Q: The target is a PqqD family protein from Xanthomonadaceae.

Target sequence: MTVTTQSVTLASKVVASDDVLMQAVGDEVVLLDLASERYFGLDPVGTRIWELLPEREDLAAIHLALCDEFAAEPSRIEQDLLSLVQTLSEAGLVKVA

Starting minibinder: SKYYRGGKKGRPPELYEFNPESKESKQLNKDVKEYIKLGLKDKKVEKEFKKEFKKFAKELLKQ

Modelled complex:
């Protein structure tokens, strides 16, 4: 989809980049990328997606967890999940395999 | 089930970036440099950095 990233699909496996620190505040998080010294935030749904990255095998498993947790249409959750992961990858905050 | 964020119309999950020139960012940057230099090998430095990062995060998200 972008210059250096692969297409993100539900089969993709996603982990946080090695140099990213996270601090939760309420239902949001602040991320610090030590490599670039840039600071980011995620809203509550984005925060939940971030927390699930180390707990699930791939985005399909994360999608199922989100559908169980949130009362929204599964196709809408899928679209939002893939879009956010693409954005995280473009920012250098995750690695996609 | 939790409320899907995005208000009544629903917006996709959002990643946003904080202003690197803000007072909060500049304050933490001194600690970030020390942490990169020393903190991965020194538990005391790591502990103090994480305390400062927590304060920073709270200040940035304070509404």
């Amino acid at each position: 989809m972008t210059v250096t990233t692969q297409s993100v699909t539900l089969a993709s496996k996603v982990v946080a980049s090695d140099d990213v620190l996270m601090q939760a505040v309420g239902d949001e998080v602040v991320l610090l990328d030590l490599a670039s010294e840039r600071y980011f935030g995620l809203d509550p749904v984005g925060t939940r997606i971030w927390e699930l990255l180390p707990e699930r095998e791939d985005l399909a498993a994360i999608h199922l967890a989100l559908c169980d947790e949130f009362a929204a249409e599964p196709s809408r959750i899928e679209q939002d999940l893939l879009s956010l992961v693409q954005t995280l990858s473009e920012a250098g905050l995750v690695k996609v395999a | 089930s939790k409320y899907y964020r995005g208000g009544k119309k629903g917006r996709p999950p959002e990643l946003y970036e904080f202003n690197p020139e803000s007072k909060e960012s500049k304050q933490l940057n001194k600690d970030v440099k020390e942490y990169i230099k020393l903190g991965l090998k020194d538990k005391k430095v790591e502990k103090e950095f994480k305390k400062e990062f927590k304060k920073f995060a709270k200040e940035l998200l304070k509404q």

A: All structures and binding changes here come from computational prediction, not measurement.

Q: What happens with the binder loop mutations Y3→I and E14→D?

A: The pair is computed to be neutral, so the starting design remains the template, the best so far and the basis for each comparison. I3 grazes target F70, where Y3 has no lasting contact. D14 keeps one of two hydrogen bonds with target D43, while binder G7 gains one there.

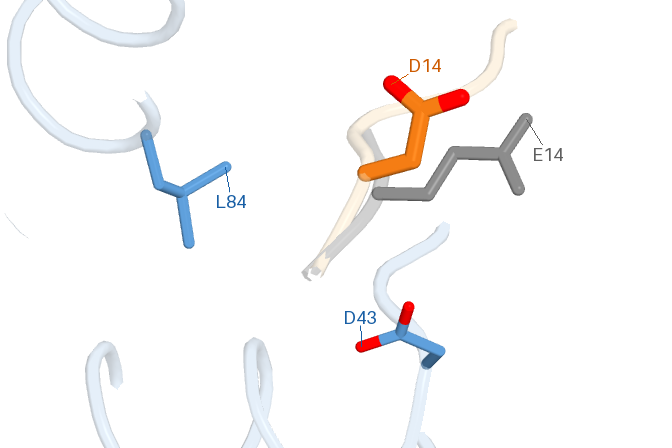
Binder E14→D beside target D43 and L84, with the old side chain gray, the new one orange and target residues blue. Only one of the repeated predictions is pictured each time, with dashes for its possible hydrogen bonds; the text counts only contacts that most of the models share.

Q: And L15→I, next along that loop?

A: This mutant is also computed to be neutral, and L15 stays. Leucine lies against a hydrophobic patch made of target F40, L42, T87, L88 and L93. Isoleucine keeps the first two and trades the rest for target L84, suggesting that either nonpolar shape fits.

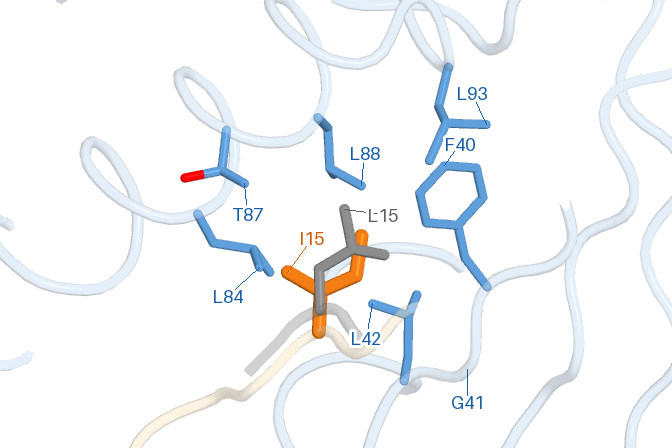
Binder L15→I among target F40, L42, L84, T87, L88 and L93.

Q: What does N29→I do in the binder's first helix?

A: It is computed to be favorable and joins the template. Asparagine hydrogen-bonds to target Y39, whereas isoleucine rests against that residue and target L32 and E37. Covering this partly hydrophobic surface is probably worth more than the single polar bond.

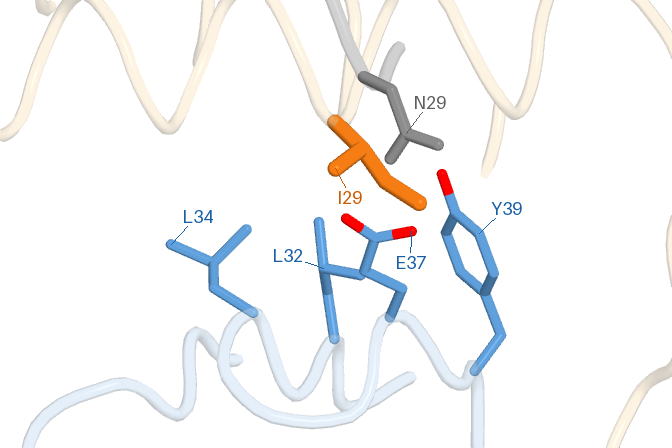
Binder N29→I near target L32, L34, E37 and Y39, with the old binder overlaid on the new pose.

Q: How about F53→L in the second helix?

A: The computed effect is unfavorable, so F53 stays. Its ring spans target L21, M22, Q23, V30 and L32. The smaller leucine loses target M22 and picks up Y39, while binder F18, L28 and V32 lose some packing. Leucine may fit this surface less well and disturb the contacts around it.

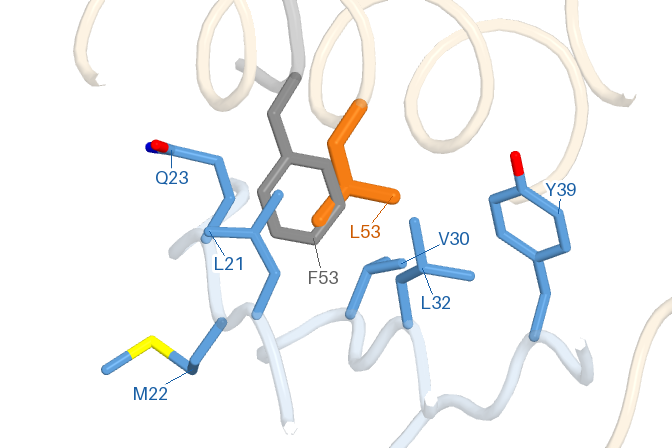
Binder F53→L with target L21, M22, Q23, V30, L32 and Y39.

Q: What about Y16→L in the loop with A57→I in the second helix?

A: Together they are computed to be strongly unfavorable, and neither is kept. L16 retains the backbone hydrogen bond with target G41 but loses tyrosine's bond to target E28 and its packing against G41 and L42. I57 adds target Y39 to its Q23 and V30 contacts, while binder F53 loses target M22 and V30. Crowding by isoleucine is plausible, but the two effects cannot be separated.

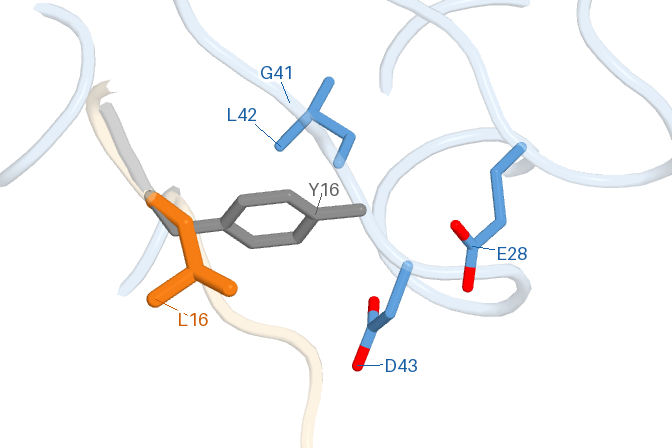
Binder Y16→L beside target E28, G41, L42 and D43.

Q: And Y16→R alone?

A: This one is computed to be favorable, and R16 enters the template. The contacts do not explain why: like leucine, arginine keeps only the backbone bond with target G41. Its positive charge may suit the nearby acidic target residues E28 and D43, though no salt bridge appears. Tyrosine's side-chain contacts seem dispensable.

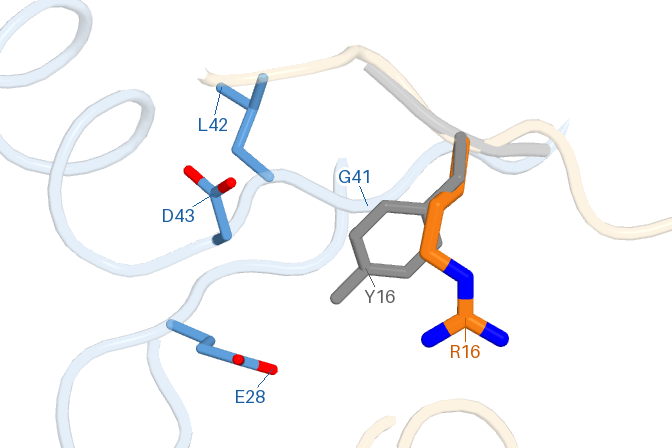
Binder Y16→R beside target E28, G41, L42 and D43.

Q: How do F49→V and F53→D fare together in the second helix?

A: They are computed to be strongly unfavorable and are dropped. V49 loses a marginal contact with target L21, and D53 retains only target Q23 from the ring's broad footprint. A short, negatively charged side chain on a largely hydrophobic surface is a likely cost, although V49 may contribute.

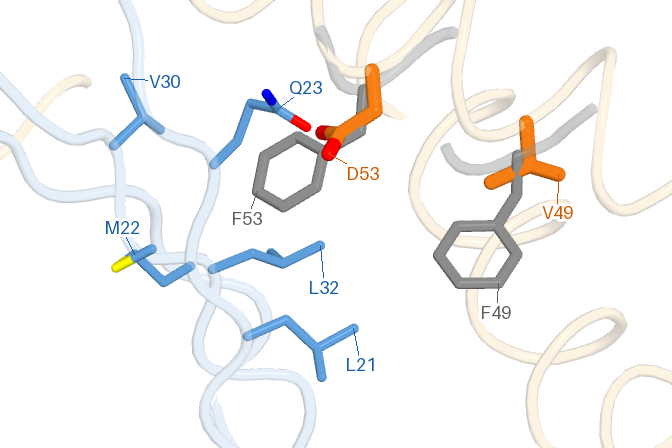
Binder F53→D and F49→V with target L21, M22, Q23, V30 and L32.

Q: What of P20→A in the loop plus K50→E in the second helix?

A: The combination is computed to be favorable, and both carry forward. Little changes locally: A20 still meets target Y39, and E50 only brushes target Q23, as lysine does. Binder R16, E17 and F18 gain packing against target G41, R38 and V30, respectively. Removing the rigid proline might let the loop settle, but neither mutation is tested alone.

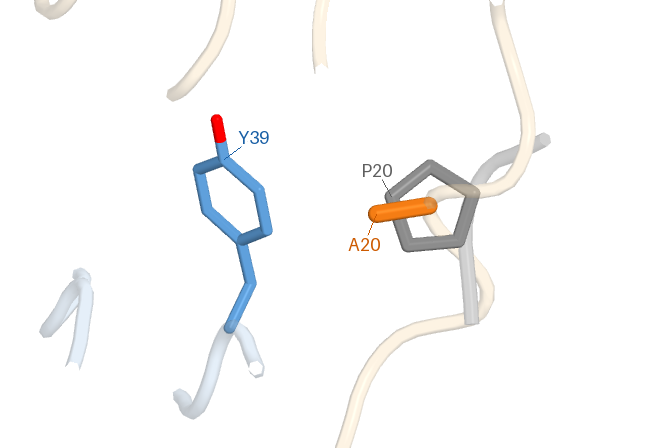
Binder P20→A next to target Y39.

Q: And S25→A with F56→I, one in each helix?

A: Computed to be favorable, this mutant becomes the template. Both positions touch target Y39 before and after, and the hydrogen bond from position 25 survives because it uses the backbone. The contacts offer no explanation. Alanine's preference for helices could help, as could isoleucine's fit against the tyrosine ring.

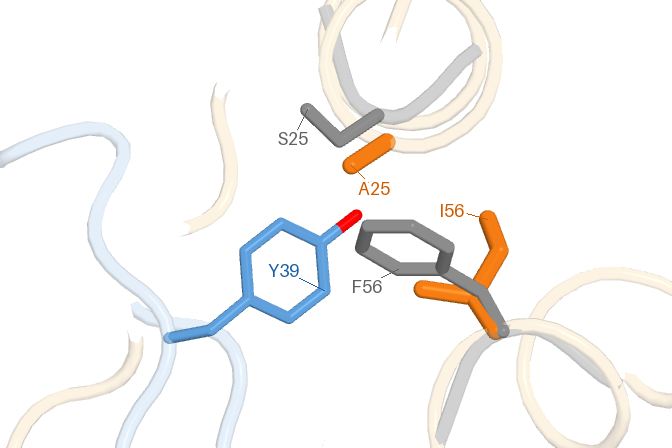
Binder S25→A and F56→I around target Y39.

Q: What happens with R16→N in the loop and V32→I in the first helix?

A: The computed result is essentially no change, and the template stands. N16 keeps the backbone bond to target G41 but loses the packing there, and binder E14 loses its bond to target D43. The larger I32 reaches target L21 as well as L34, so gains and losses may cancel.

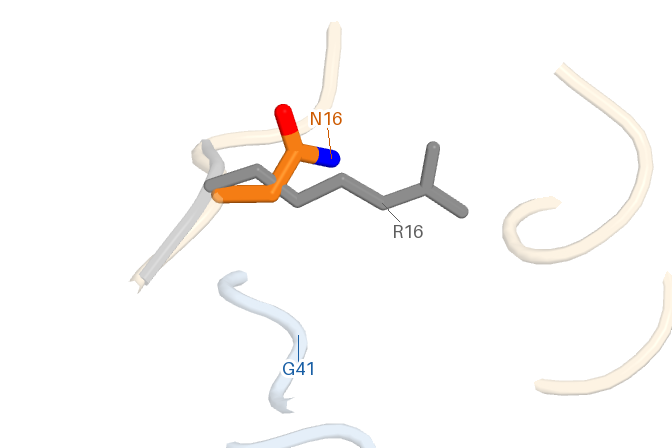
Binder R16→N next to target G41.

Q: How does K54→H do in the second helix?

A: It is computed to be neutral and is not adopted. Histidine leans on target Q23 just as lysine does, so that contact apparently needs no full positive charge.

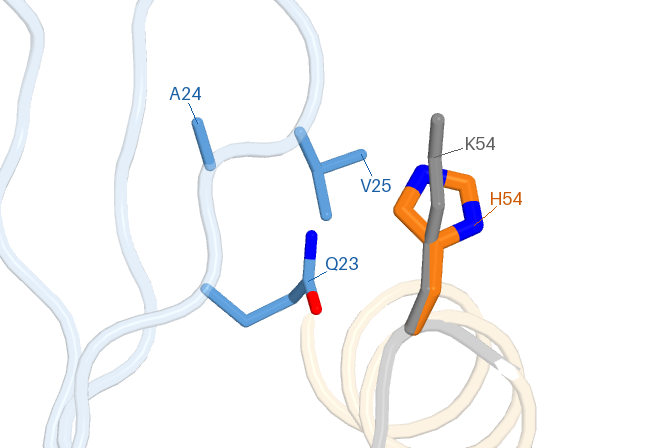
Binder K54→H near target Q23, A24 and V25.

Q: And I29→M in the first helix?

A: Methionine is computed to be on a par with isoleucine, which stays. The longer, flexible chain keeps target L32, E37 and Y39 and adds D33, L34 and R38. Touching more residues brings no evident gain, perhaps because holding a flexible chain still has a cost.

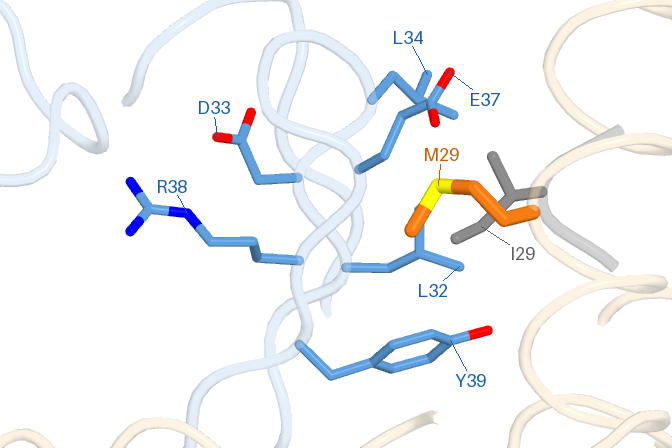
Binder I29→M with target L32, D33, L34, E37, R38 and Y39.

Q: What about the helix mutations A25→T and E50→K?

A: They are computed to be neutral together, so A25 and E50 remain. Threonine preserves the backbone bond and packing with target Y39, and the restored lysine skims target Q23 as glutamate does. This hints that charge at binder position 50 matters little, though the paired mutation could mask an effect.

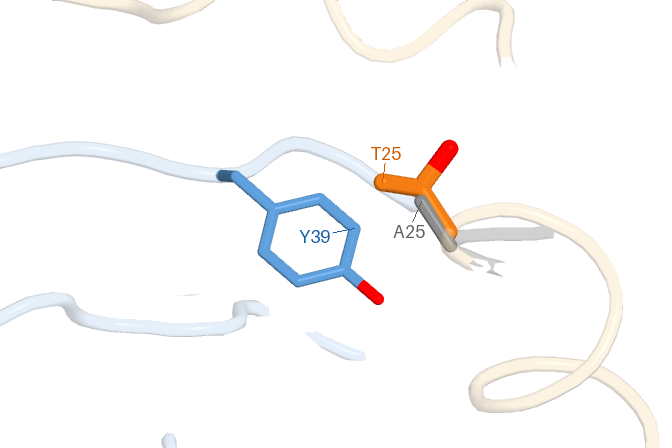
Binder A25→T next to target Y39.

Q: What does F53→K do in the second helix?

A: Its computed effect is neutral, and the template keeps F53. Lysine gives up target L21, V30 and Y39, still lies against Q23 and L32, and hydrogen-bonds to the target backbone at M22. Its long carbon chain and that bond may compensate for the ring in a way that leucine and aspartate cannot.

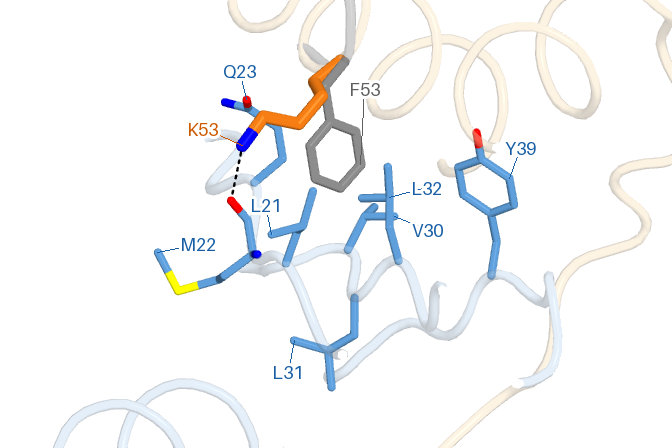
Binder F53→K among target L21, M22, Q23, V30, L32 and Y39.

Q: And K54→T, one residue along?

A: This is computed to make little difference, so K54 stays. Threonine keeps the contact with target Q23 and adds a hydrogen bond to it, which may merely replace bonds to water.

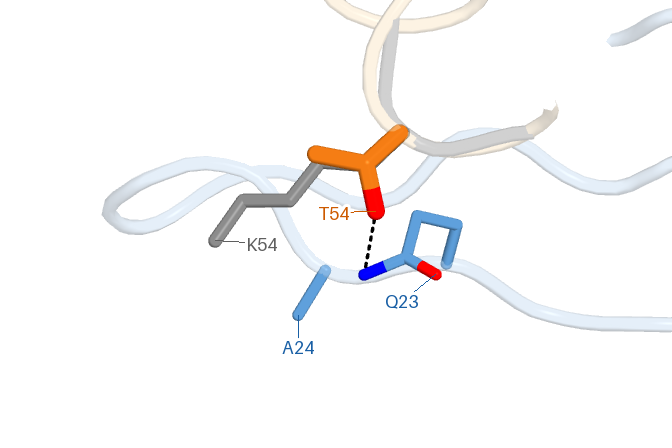
Binder K54→T near target Q23 and A24.

Q: How does I29→L compare in the first helix?

A: The swap is computed to be neutral, leaving I29 in place. Leucine holds target L32 and E37 but loses Y39. Similar nonpolar bulk seems sufficient despite the different branching.

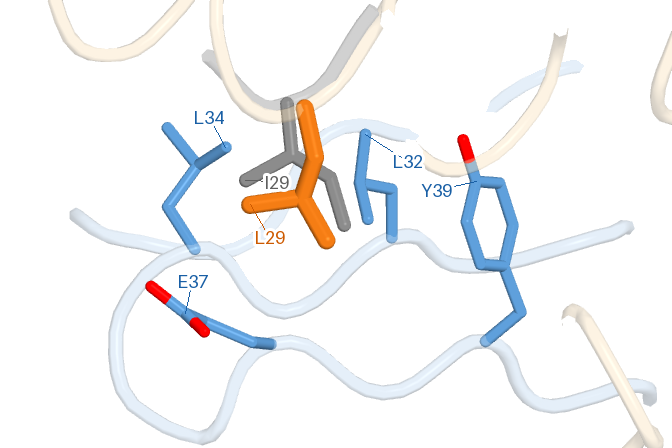
Binder I29→L with target L32, L34, E37 and Y39.

Q: What about E14→R in the loop together with I29→Y?

A: This mutant is computed to be level with the template and is not kept. R14 preserves the backbone hydrogen bond to target D43, with no salt bridge despite the now opposite charges. Y29 covers target L32, E37 and Y39 like isoleucine, suggesting room for a ring.

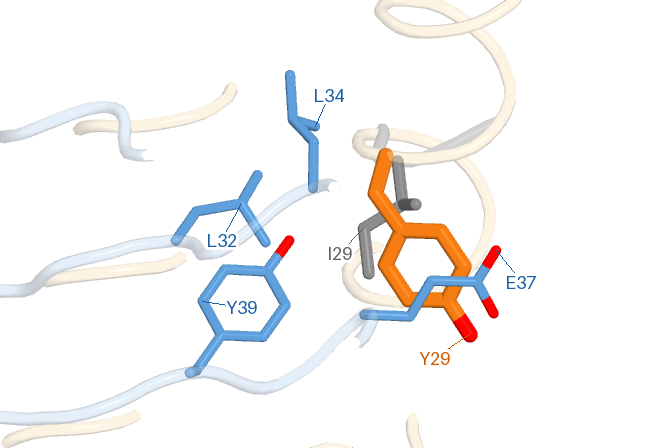
Binder I29→Y with target L32, L34, E37 and Y39.

Q: Which design is best overall?

A: The template carrying Y16→R, P20→A, S25→A, N29→I, K50→E and F56→I is computed to be far more favorable than the start, and its interface is predicted with confidence.

Its sequence: SKYYRGGKKGRPPELREFNAESKEAKQLIKDVKEYIKLGLKDKKVEKEFEKEFKKIAKELLKQ

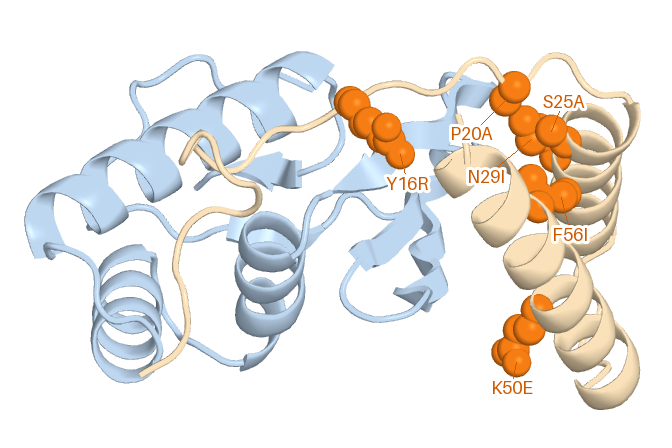
The final complex, with the target pale blue, the binder pale orange and side chains that differ from the start as orange spheres.

Q: What does this target want from a binder?

A: The predictions favor a loop that pairs with the target's backbone, supported by nonpolar packing. Binder R16 and F18 hydrogen-bond through their backbones to target G41 and Y39, while leucine or isoleucine at binder position 15 covers target F40 and L42. Arginine is preferred to tyrosine at 16, though its charge may not be essential. Binder Y4 and P13 meet the target's helices, and binder E17 and K33 form salt bridges with target R38 and E37, but these positions are untested.

On the binder's helices, the predictions favor a sizable hydrophobic side chain over asparagine at 29, facing target L32 and E37. Isoleucine, methionine and leucine do comparably, as does tyrosine in a double mutant. Binder position 53 suits phenylalanine, or a lysine able to reach the target backbone. Binder A20, A25 and I56 surround target Y39, each supported only as part of a pair, while binder position 54 tolerates varied polar residues.

The predictions argue against leucine at binder position 53, and strongly against F49→V with F53→D or Y16→L with A57→I.